How does a binder hold on to a surface where acids and bases sit side by side, with aromatic rings among them? A charge that suits one neighbour may repel the next. That is the problem posed by our target, a DUF2147 domain-containing protein from Bacteroidota, and our binder is a nanobody. All structures here are predicted, and all binding changes are computed from them rather than measured.

Here is the target: MKYLIVIFLGLWTSVGAFGQSKSDAILGQYWINNKEGRIQIYKRNQCYYGKIVWRRVPRKDSENPDPQLRSRRVLGITFLYNFTYDDGEWIGGKVYNINNGRTYSGKLWLEDGGKTLKMRGYIGYSLFGKTMRLQRVSR

And here is the starting nanobody: QVQLVESGGGLVQPGRSLRLSCAASGYTLKRRDVAWYRQAPGKQRELVASIAGRGNTDYADSVKGRFTISRDNGKNTVYLQMNSLKPEDTAVYYCNVDGDDYWGQGTQVTVSS

The predicted pose of the binder on its target:
């Protein structure tokens, strides 16, 4: 029991050693589409991903461009992938839209002290895209 | 919550210039995508110019070469320089940040002799 707290004495001058890095602040779960779904942002190999972990209404991936994937459930798929952190944003990644089967370039960032995830997908090469707001799931 | 104030509109003769400003309060525009739209009476709102957070700009064909979008992070402001104005540029001009569904009141530009 004492050694579960052995690290705390020198720690709080170096909160970064025990605190989450700025790049990891995005990790966690978020409500999407007025609580119609819940997503989880996770990290793998220094990249950030998002998977669908719950939905109010079950759905198949019926618009997927690969016919062999169209019968799979949307629950559990990764629809945000390959994002990297740069100066307060997660960029360079892709957003898969289950509604039309298309994949867009994306940008993610946090607002409201980390309580709100902003997810922006781009249409076309230079077109101004749309931004969704996702509320962080409270514990 | 983003609050945007557009300014710099007015009544000008064809061929003259105006400079519009888009300022945000309580929100930093650095690294944000900012776009100017315009809406003439009875028409849909249309994209005029955009500046991405990392600097890329884009323009509608009808204004390319005449309008210039720019950013001043020190003043937390995005500008639209409008040169060689034409009557068809008459509209209410709005700025928008990151494709958000919030819209300000806009600033009226009227080009008339």
């Amino acid at each position: 029991m004492k050694y579960l707290i052995v690290i705390f004495l020198g720690l709080w001058t170096s909160v970064g050693a025990f605190g989450q890095s700025k790049s990891d602040a995005i990790l966690g779960q978020y409500w999407i589409n007025n609580k119609e779904g819940r997503i989880q942002i996770y990290k793998r190999n220094q990249c950030y991903y998002g998977k669908i972990v719950w939905r109010r209404v079950p759905r198949k991936d019926s618009e997927n461009p690969d016919p062999q994937l169209r019968s799979r459930r949307v629950l559990g798929i990764t629809f945000l992938y390959n994002f990297t952190y740069d100066d307060g944003e997660w960029i360079g990644g892709k957003v898969y839209n289950i509604n039309n089967g298309r994949t867009y370039s994306g940008k993610l960032w946090l607002e409201d002290g980390g309580k709100t995830l902003k997810m922006r997908g781009y249409i076309g090469y230079s077109l101004f895209g749309k931004t969704m707001r996702l509320q962080r799931v409270s514990r | 919550q983003v609050q945007l104030v557009e300014s710099g509109g007015g009544l000008v003769q064809p061929g003259r210039s105006l400079r519009l400003s888009c300022a945000a309060s309580g929100y930093t525009l650095k690294r944000r995508d900012v776009a100017w739209y315009r809406q003439a009476p009875g028409k849909q709102r249309e994209l005029v110019a955009s500046i991405a957070g990392r600097g890329n700009t884009d323009y509608a064909d009808s204004v390319k070469g005449r309008f210039t979008i720019s950013r001043d992070n020190g003043k937390n402001t995005v500008y639209l320089q409008m040169n060689s104005l034409k009557p068809e540029d008459t509209a209410v001009y709005y700025c928008n940040v990151d494709g958000d569904d919030y819209w300000g009141q806009g600033t009226q530009v009227t080009v008339s002799s």

Numbering runs sequentially along each chain, without an antibody scheme. At the outset, binder R31, R32 and R54 pair with the target's acidic stretch of D86, D87 and E89. Binder D33 and D100 meet target bases, while binder D98 rests against target W109 and R120.

We begin with R32N/N56R, in CDR1 and CDR2, which is expected to reduce affinity. Binder R32 forms a salt bridge with target E89 and leans on W109, whereas N56 has no stable partner. The variant cannot be placed reliably, so blaming the loss of those arginine contacts is only an inference. We keep the starting design.

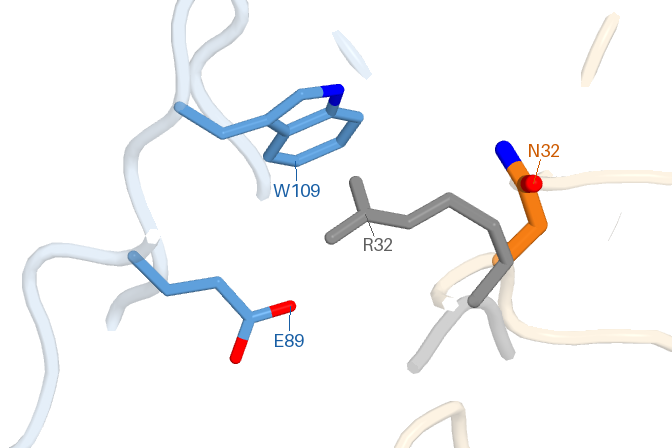
Binder R32N is shown with target E89 and W109, with the old side chain in gray, the new one in orange and target residues in blue. Each close-up shows one of several predicted models, with close polar atoms joined by dashes; some don't hold up in repeat predictions, and the text doesn't count them.

The next step is D33Y/R54L/D58H/G99L, and predicted affinity falls steeply. Binder D33 pairs with target K107 and R120, and binder R54 with target D86 and E89. Removing both charges plausibly undoes that complementarity, although no dependable structure emerges to separate the replacements.

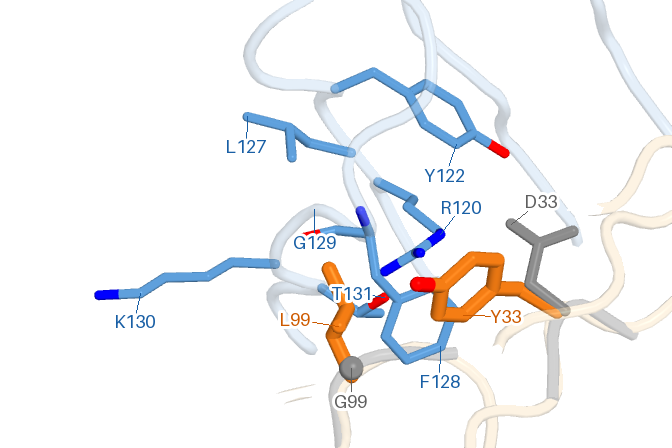
D33Y and G99L are laid onto the earlier pose, near target R120, Y122 and L127 through T131.

With I51W/N56R, both in CDR2, affinity is expected to stay about the same. Binder position 51 has no lasting contact with either side chain. The new R56 lies against target Y125 and hydrogen bonds to it. Elsewhere, binder R54 gains packing with target I91 while binder D33 loses packing with target R120, so the effects may offset each other. The starting design remains the running best.

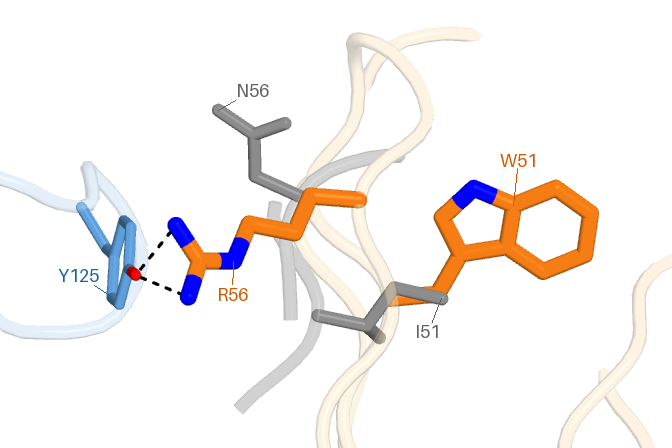
N56R and I51W are shown with target Y125.

Now take R31L/D33R/G53S/D98F, which is expected to reduce affinity greatly. Leucine cannot keep the salt bridge from binder R31 to target D87, and D33R puts a positive charge where target K107 and R120 had an acid. Repulsion is a reasonable guess, but the binding geometry is unresolved and any of these replacements could contribute.

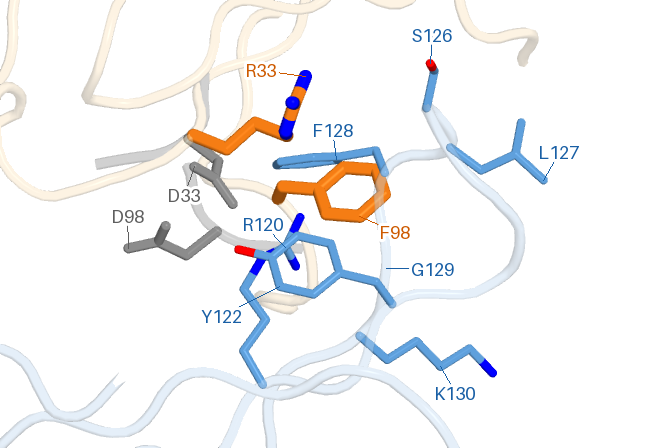
D98F and D33R are overlaid on the earlier pose, beside target R120, Y122 and S126 through K130.

R54W/N96Y/D98E/D100E brings a large predicted loss as well. Tryptophan gives up the pairing of binder R54 with target D86 and E89. In CDR3, the glutamates preserve charge but add length, which might disturb the fit of binder D98 against target W109 and R120, or of binder D100 with target R133. We have no trustworthy complex to check this against.

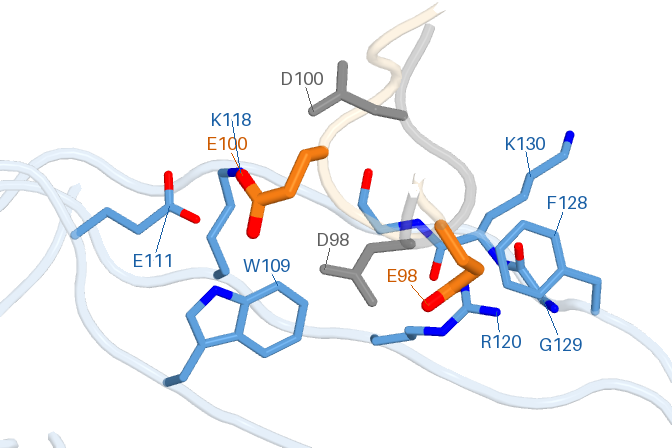
D98E and D100E are placed on the earlier pose, among target residues including W109, K118, R120 and T131.

The single replacement N96S, at the base of CDR3, is expected to enhance affinity. Neither asparagine nor serine holds a steady contact with the target. However, binder D101 gains a salt bridge to target K118 and settles against T131. Perhaps the smaller side chain lets the loop sit differently, improving an interface it does not itself join. This becomes the running best.

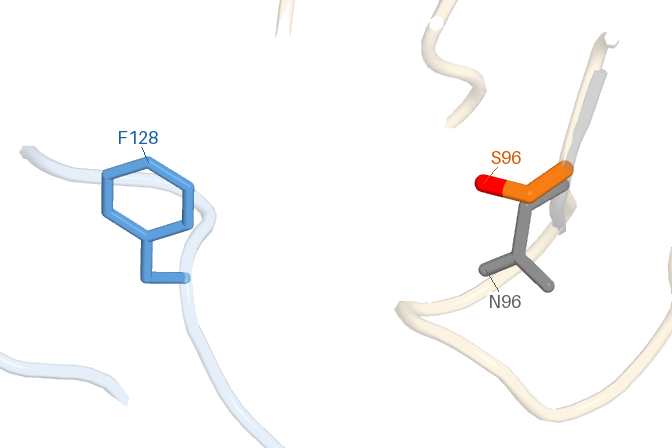
N96S is shown with target F128.

On that background, D33Q/A52W sharply lowers modelled affinity. Glutamine can hydrogen bond, but lacks the charge that binder D33 offers target K107 and R120. Binder A52 sits against target L127, where tryptophan may be too large. Either could explain why the variant finds no convincing placement.

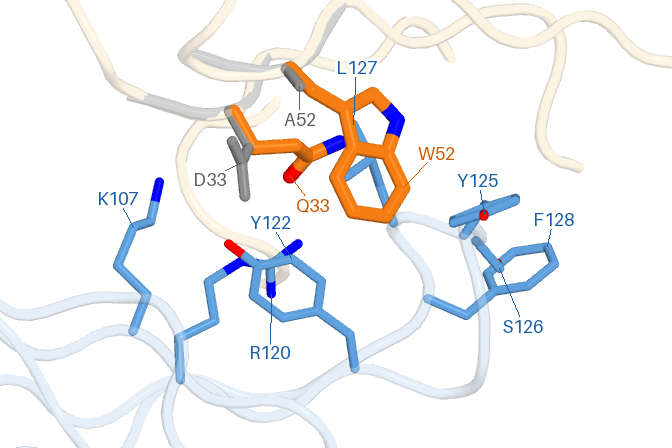
D33Q and A52W are superimposed on the earlier pose, with target residues including K107, R120, Y122 and L127.

D98L alone is expected to reduce affinity. Binder D98 lies against target W109 and R120, with a backbone hydrogen bond to T131, while leucine only grazes R120 and T131. Around it, binder G99 gains a backbone bond to target T131, but binder S50 and A52 lose their packing with target L127. Binder D100 takes over target K118 from binder D101, and comes close to the like charge of target E111. These trades appear unfavorable overall, and we keep the aspartate.

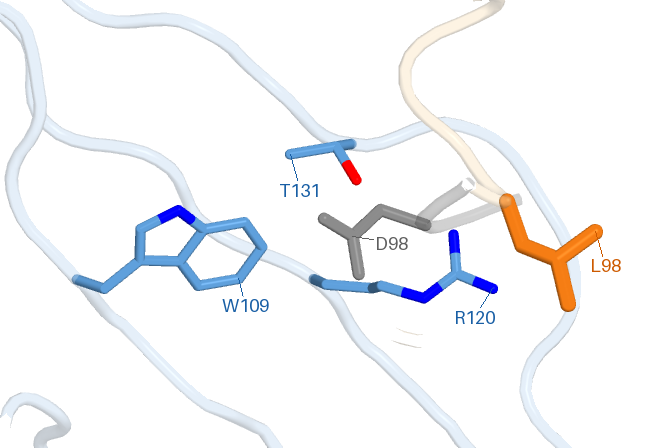
D98L is shown with target W109, R120 and T131.

For D98R/G99S, the computed drop in affinity is large. Arginine would bring a positive charge beside target R120, and serine adds a side chain where binder G99 skims target R120 and G129. Repulsion or crowding may follow, though the variant's position is too uncertain to tell.

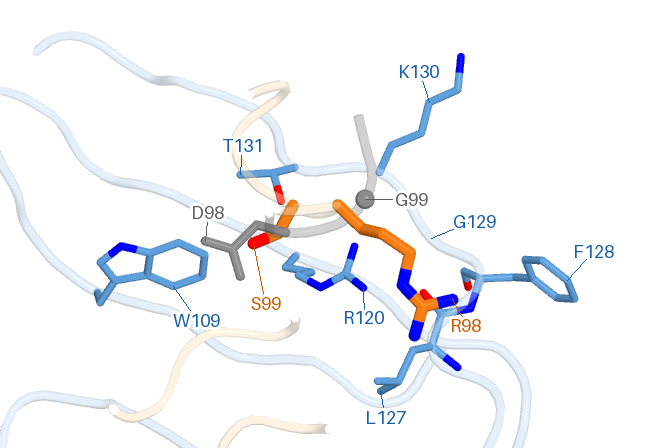
D98R and G99S are laid onto the earlier pose, near target W109, R120 and L127 through T131.

Next comes Y27Q/D101N, expected to weaken binding substantially. In CDR1, binder Y27 touches target E111 and hydrogen bonds to it. In CDR3, binder D101 pairs with target K118 and R133. The step removes a ring and a charge together, and without a reliable complex we cannot apportion the cost.

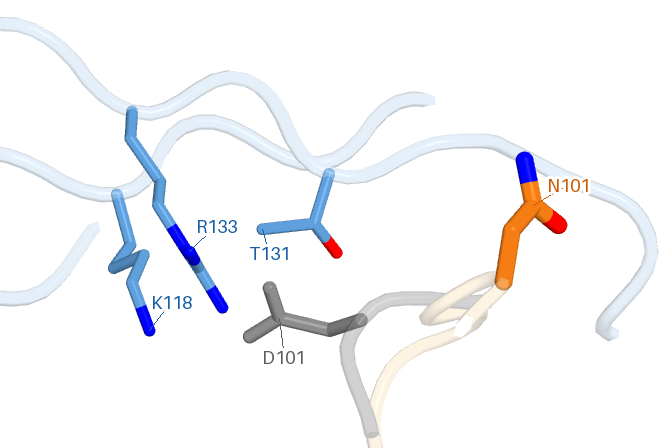
D101N is overlaid on the earlier pose, with target K118, T131 and R133.

The combination R31N/R32N/I51W/D98L is expected to enhance affinity, and it becomes the running best. The nanobody shifts on the target. Binder N31 gives up the salt bridge to target D87, but hydrogen bonds to E89, lies against E89 and W109, and keeps its backbone bond to K107. Binder N32 stays on target W109 and exchanges the E89 salt bridge for hydrogen bonds to E111 and K118. An amide both donates and accepts hydrogen bonds, which suits such an acid and base, and the old arginine's charge no longer sits near target K107.

Binder W51 has no stable contact, and L98 only brushes the surface. Binder Y27 switches from target E111 to K118, and the backbone of binder G53 reaches target K107. Notice that R32N and D98L each appeared in an earlier losing step. Their value seems to depend on their company, and no single replacement can take the credit.

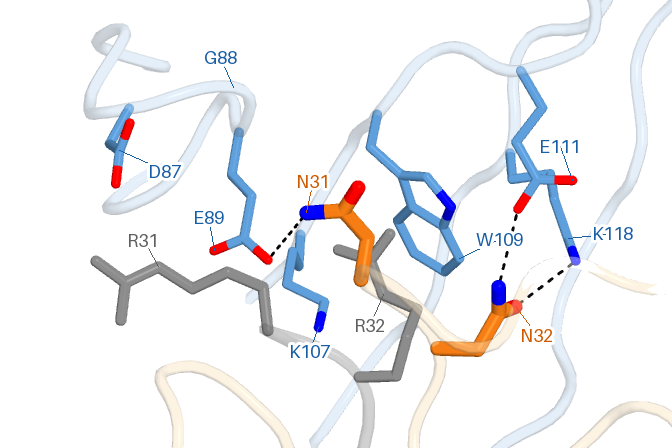
R31N and R32N are shown with target D87, G88, E89, K107, W109, E111 and K118.

From here, N31Q/D33H/G99D/D100N is predicted to cost a great deal of affinity. It removes the acids that pair binder D33 with target K107 and R120, and binder D100 with target K118. It also lengthens binder N31 and replaces G99, whose backbone now bonds to that of target T131. No clear binding mode remains, and there are several plausible causes.

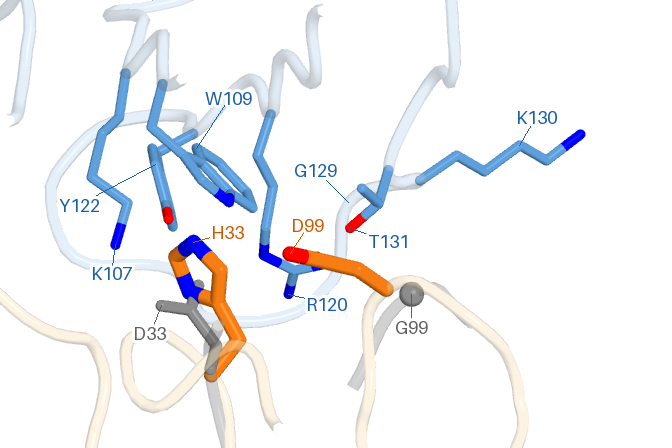
G99D and D33H are placed on the earlier pose, among target residues including K107, R120, Y122 and T131.

K30M/N32K/D33Y/S50E is likewise expected to reduce affinity severely. Binder K30 and S50 make only glancing contact, so suspicion falls more on the other positions. Lysine at 32 would approach target K118, and tyrosine at 33 cannot form the aspartate's salt bridges. That reasoning rests on the old contacts, since the new arrangement is uncertain.

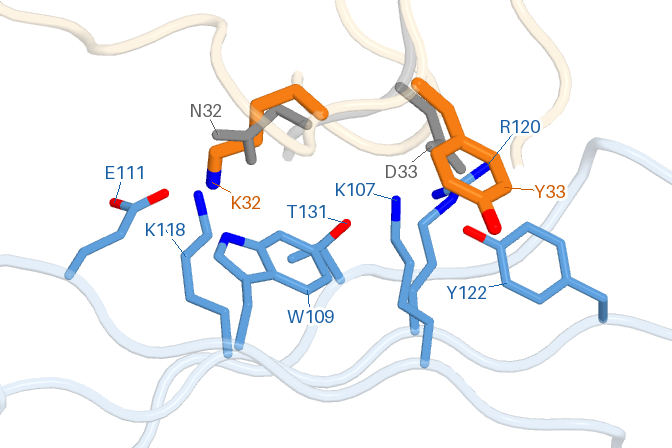
D33Y and N32K are superimposed on the earlier pose, with target residues including K107, E111, K118 and R120.

The following step is G99D by itself, and modelled affinity plunges. Binder G99 lies backbone to backbone with target T131. Glycine permits close approaches and unusual backbone angles, so aspartate may crowd or distort this spot, despite the target bases nearby. The variant has no settled placement, but here the loss belongs to one replacement.

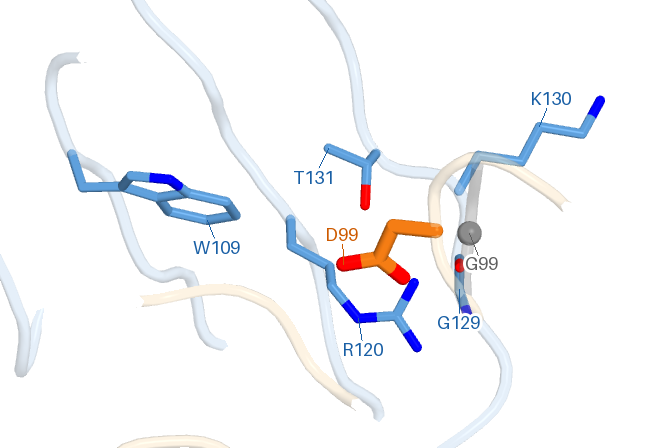
G99D is laid onto the earlier pose, beside target W109, R120, G129, K130 and T131.

N32R restores the starting residue and is expected to reduce affinity greatly. Binder N32 hydrogen bonds to both target E111 and K118, while the arginine variant yields no credible complex. Arginine was accommodated in the original pose, where it reached target E89. After the shift, it may be too long, or too positive so near K118.

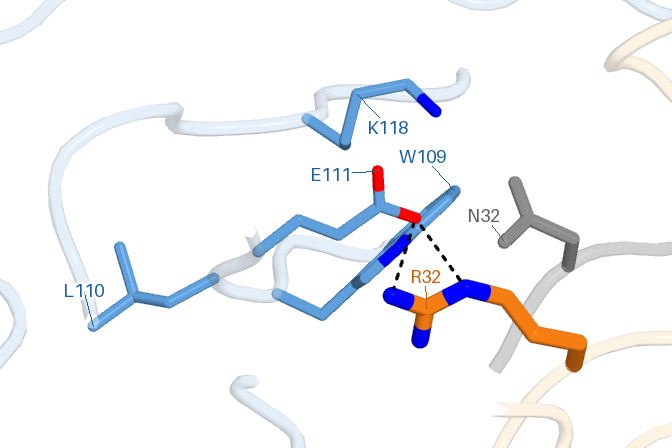
N32R is shown with target W109, L110, E111 and K118.

In CDR2, S50F/R54N gives much weaker predicted binding. Binder R54 pairs with target D86 and E89 and rests on I91, and asparagine has neither its charge nor its reach. Phenylalanine also adds bulk where binder S50 just meets target L127. With the geometry unresolved, either may be responsible.

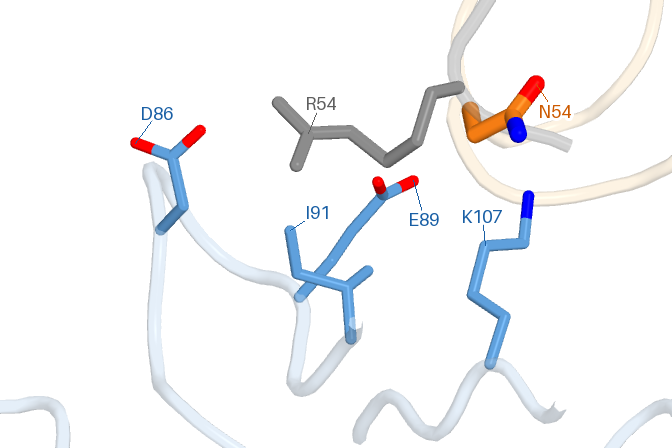
R54N is overlaid on the earlier pose, with target D86, E89, I91 and K107.

Then we have N31R/N56R, which is expected to enhance affinity and is carried forward. Where binder N31 offered target E89 a hydrogen bond, arginine makes a salt bridge. It also reaches the backbone of target D87 and lies along G88, while preserving the contacts with W109 and K107. Binder position 56, previously unengaged, now rests on target Y125. The earlier neutral step containing N56R suggests that R31 matters more, but neither replacement is isolated.

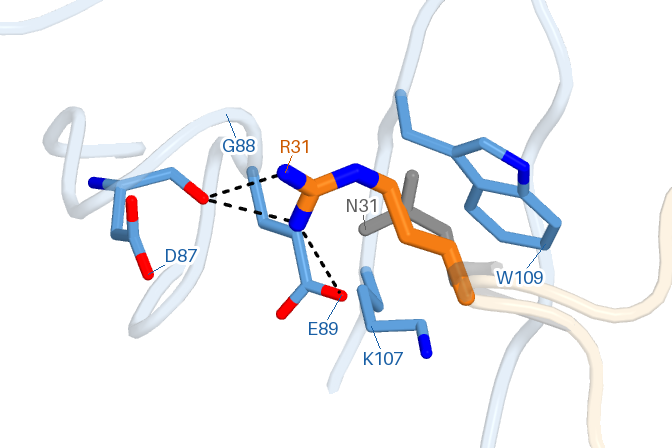
N31R is shown with target D87, G88, E89, K107 and W109.

That gives us the best design overall: QVQLVESGGGLVQPGRSLRLSCAASGYTLKRNDVAWYRQAPGKQRELVASWAGRGRTDYADSVKGRFTISRDNGKNTVYLQMNSLKPEDTAVYYCSVLGDDYWGQGTQVTVSS

It carries R32N/I51W/N56R/N96S/D98L, with position 31 back at its original arginine. Its interface is confidently modelled, and its predicted affinity is far better than that of the start.

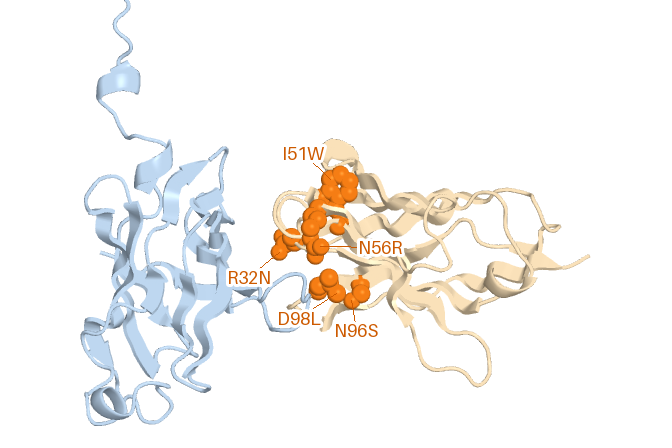
The whole final complex is shown with the target in pale blue, the binder in pale orange and side chains that differ from the start as orange spheres.

So what does this target want? The predictions favor charges matched to each patch: arginines at binder 31 and 54 for the target's acidic stretch from D86 to E89, aspartate at binder 33 for target K107, R120 and Y122, and aspartate at binder 100 for target K118. Where target E111 and K118 meet beside W109, the final pose favors a compact, neutral asparagine at binder 32.

They also favor glycine at binder 99, against the backbone of target T131, and serine at binder 96, which seems to act indirectly. Binder Y27, R56 and L98 add contacts with target K118, Y125 and L127, respectively, though their separate benefits are unproven.

As for what to avoid, every variant that replaces binder D33 or R54 has much lower predicted affinity, always alongside other replacements. The cleanest warnings are against aspartate at 99 and, in the final pose, arginine at 32. On this mixed surface, an opposite charge nearby is not enough to justify a charged side chain.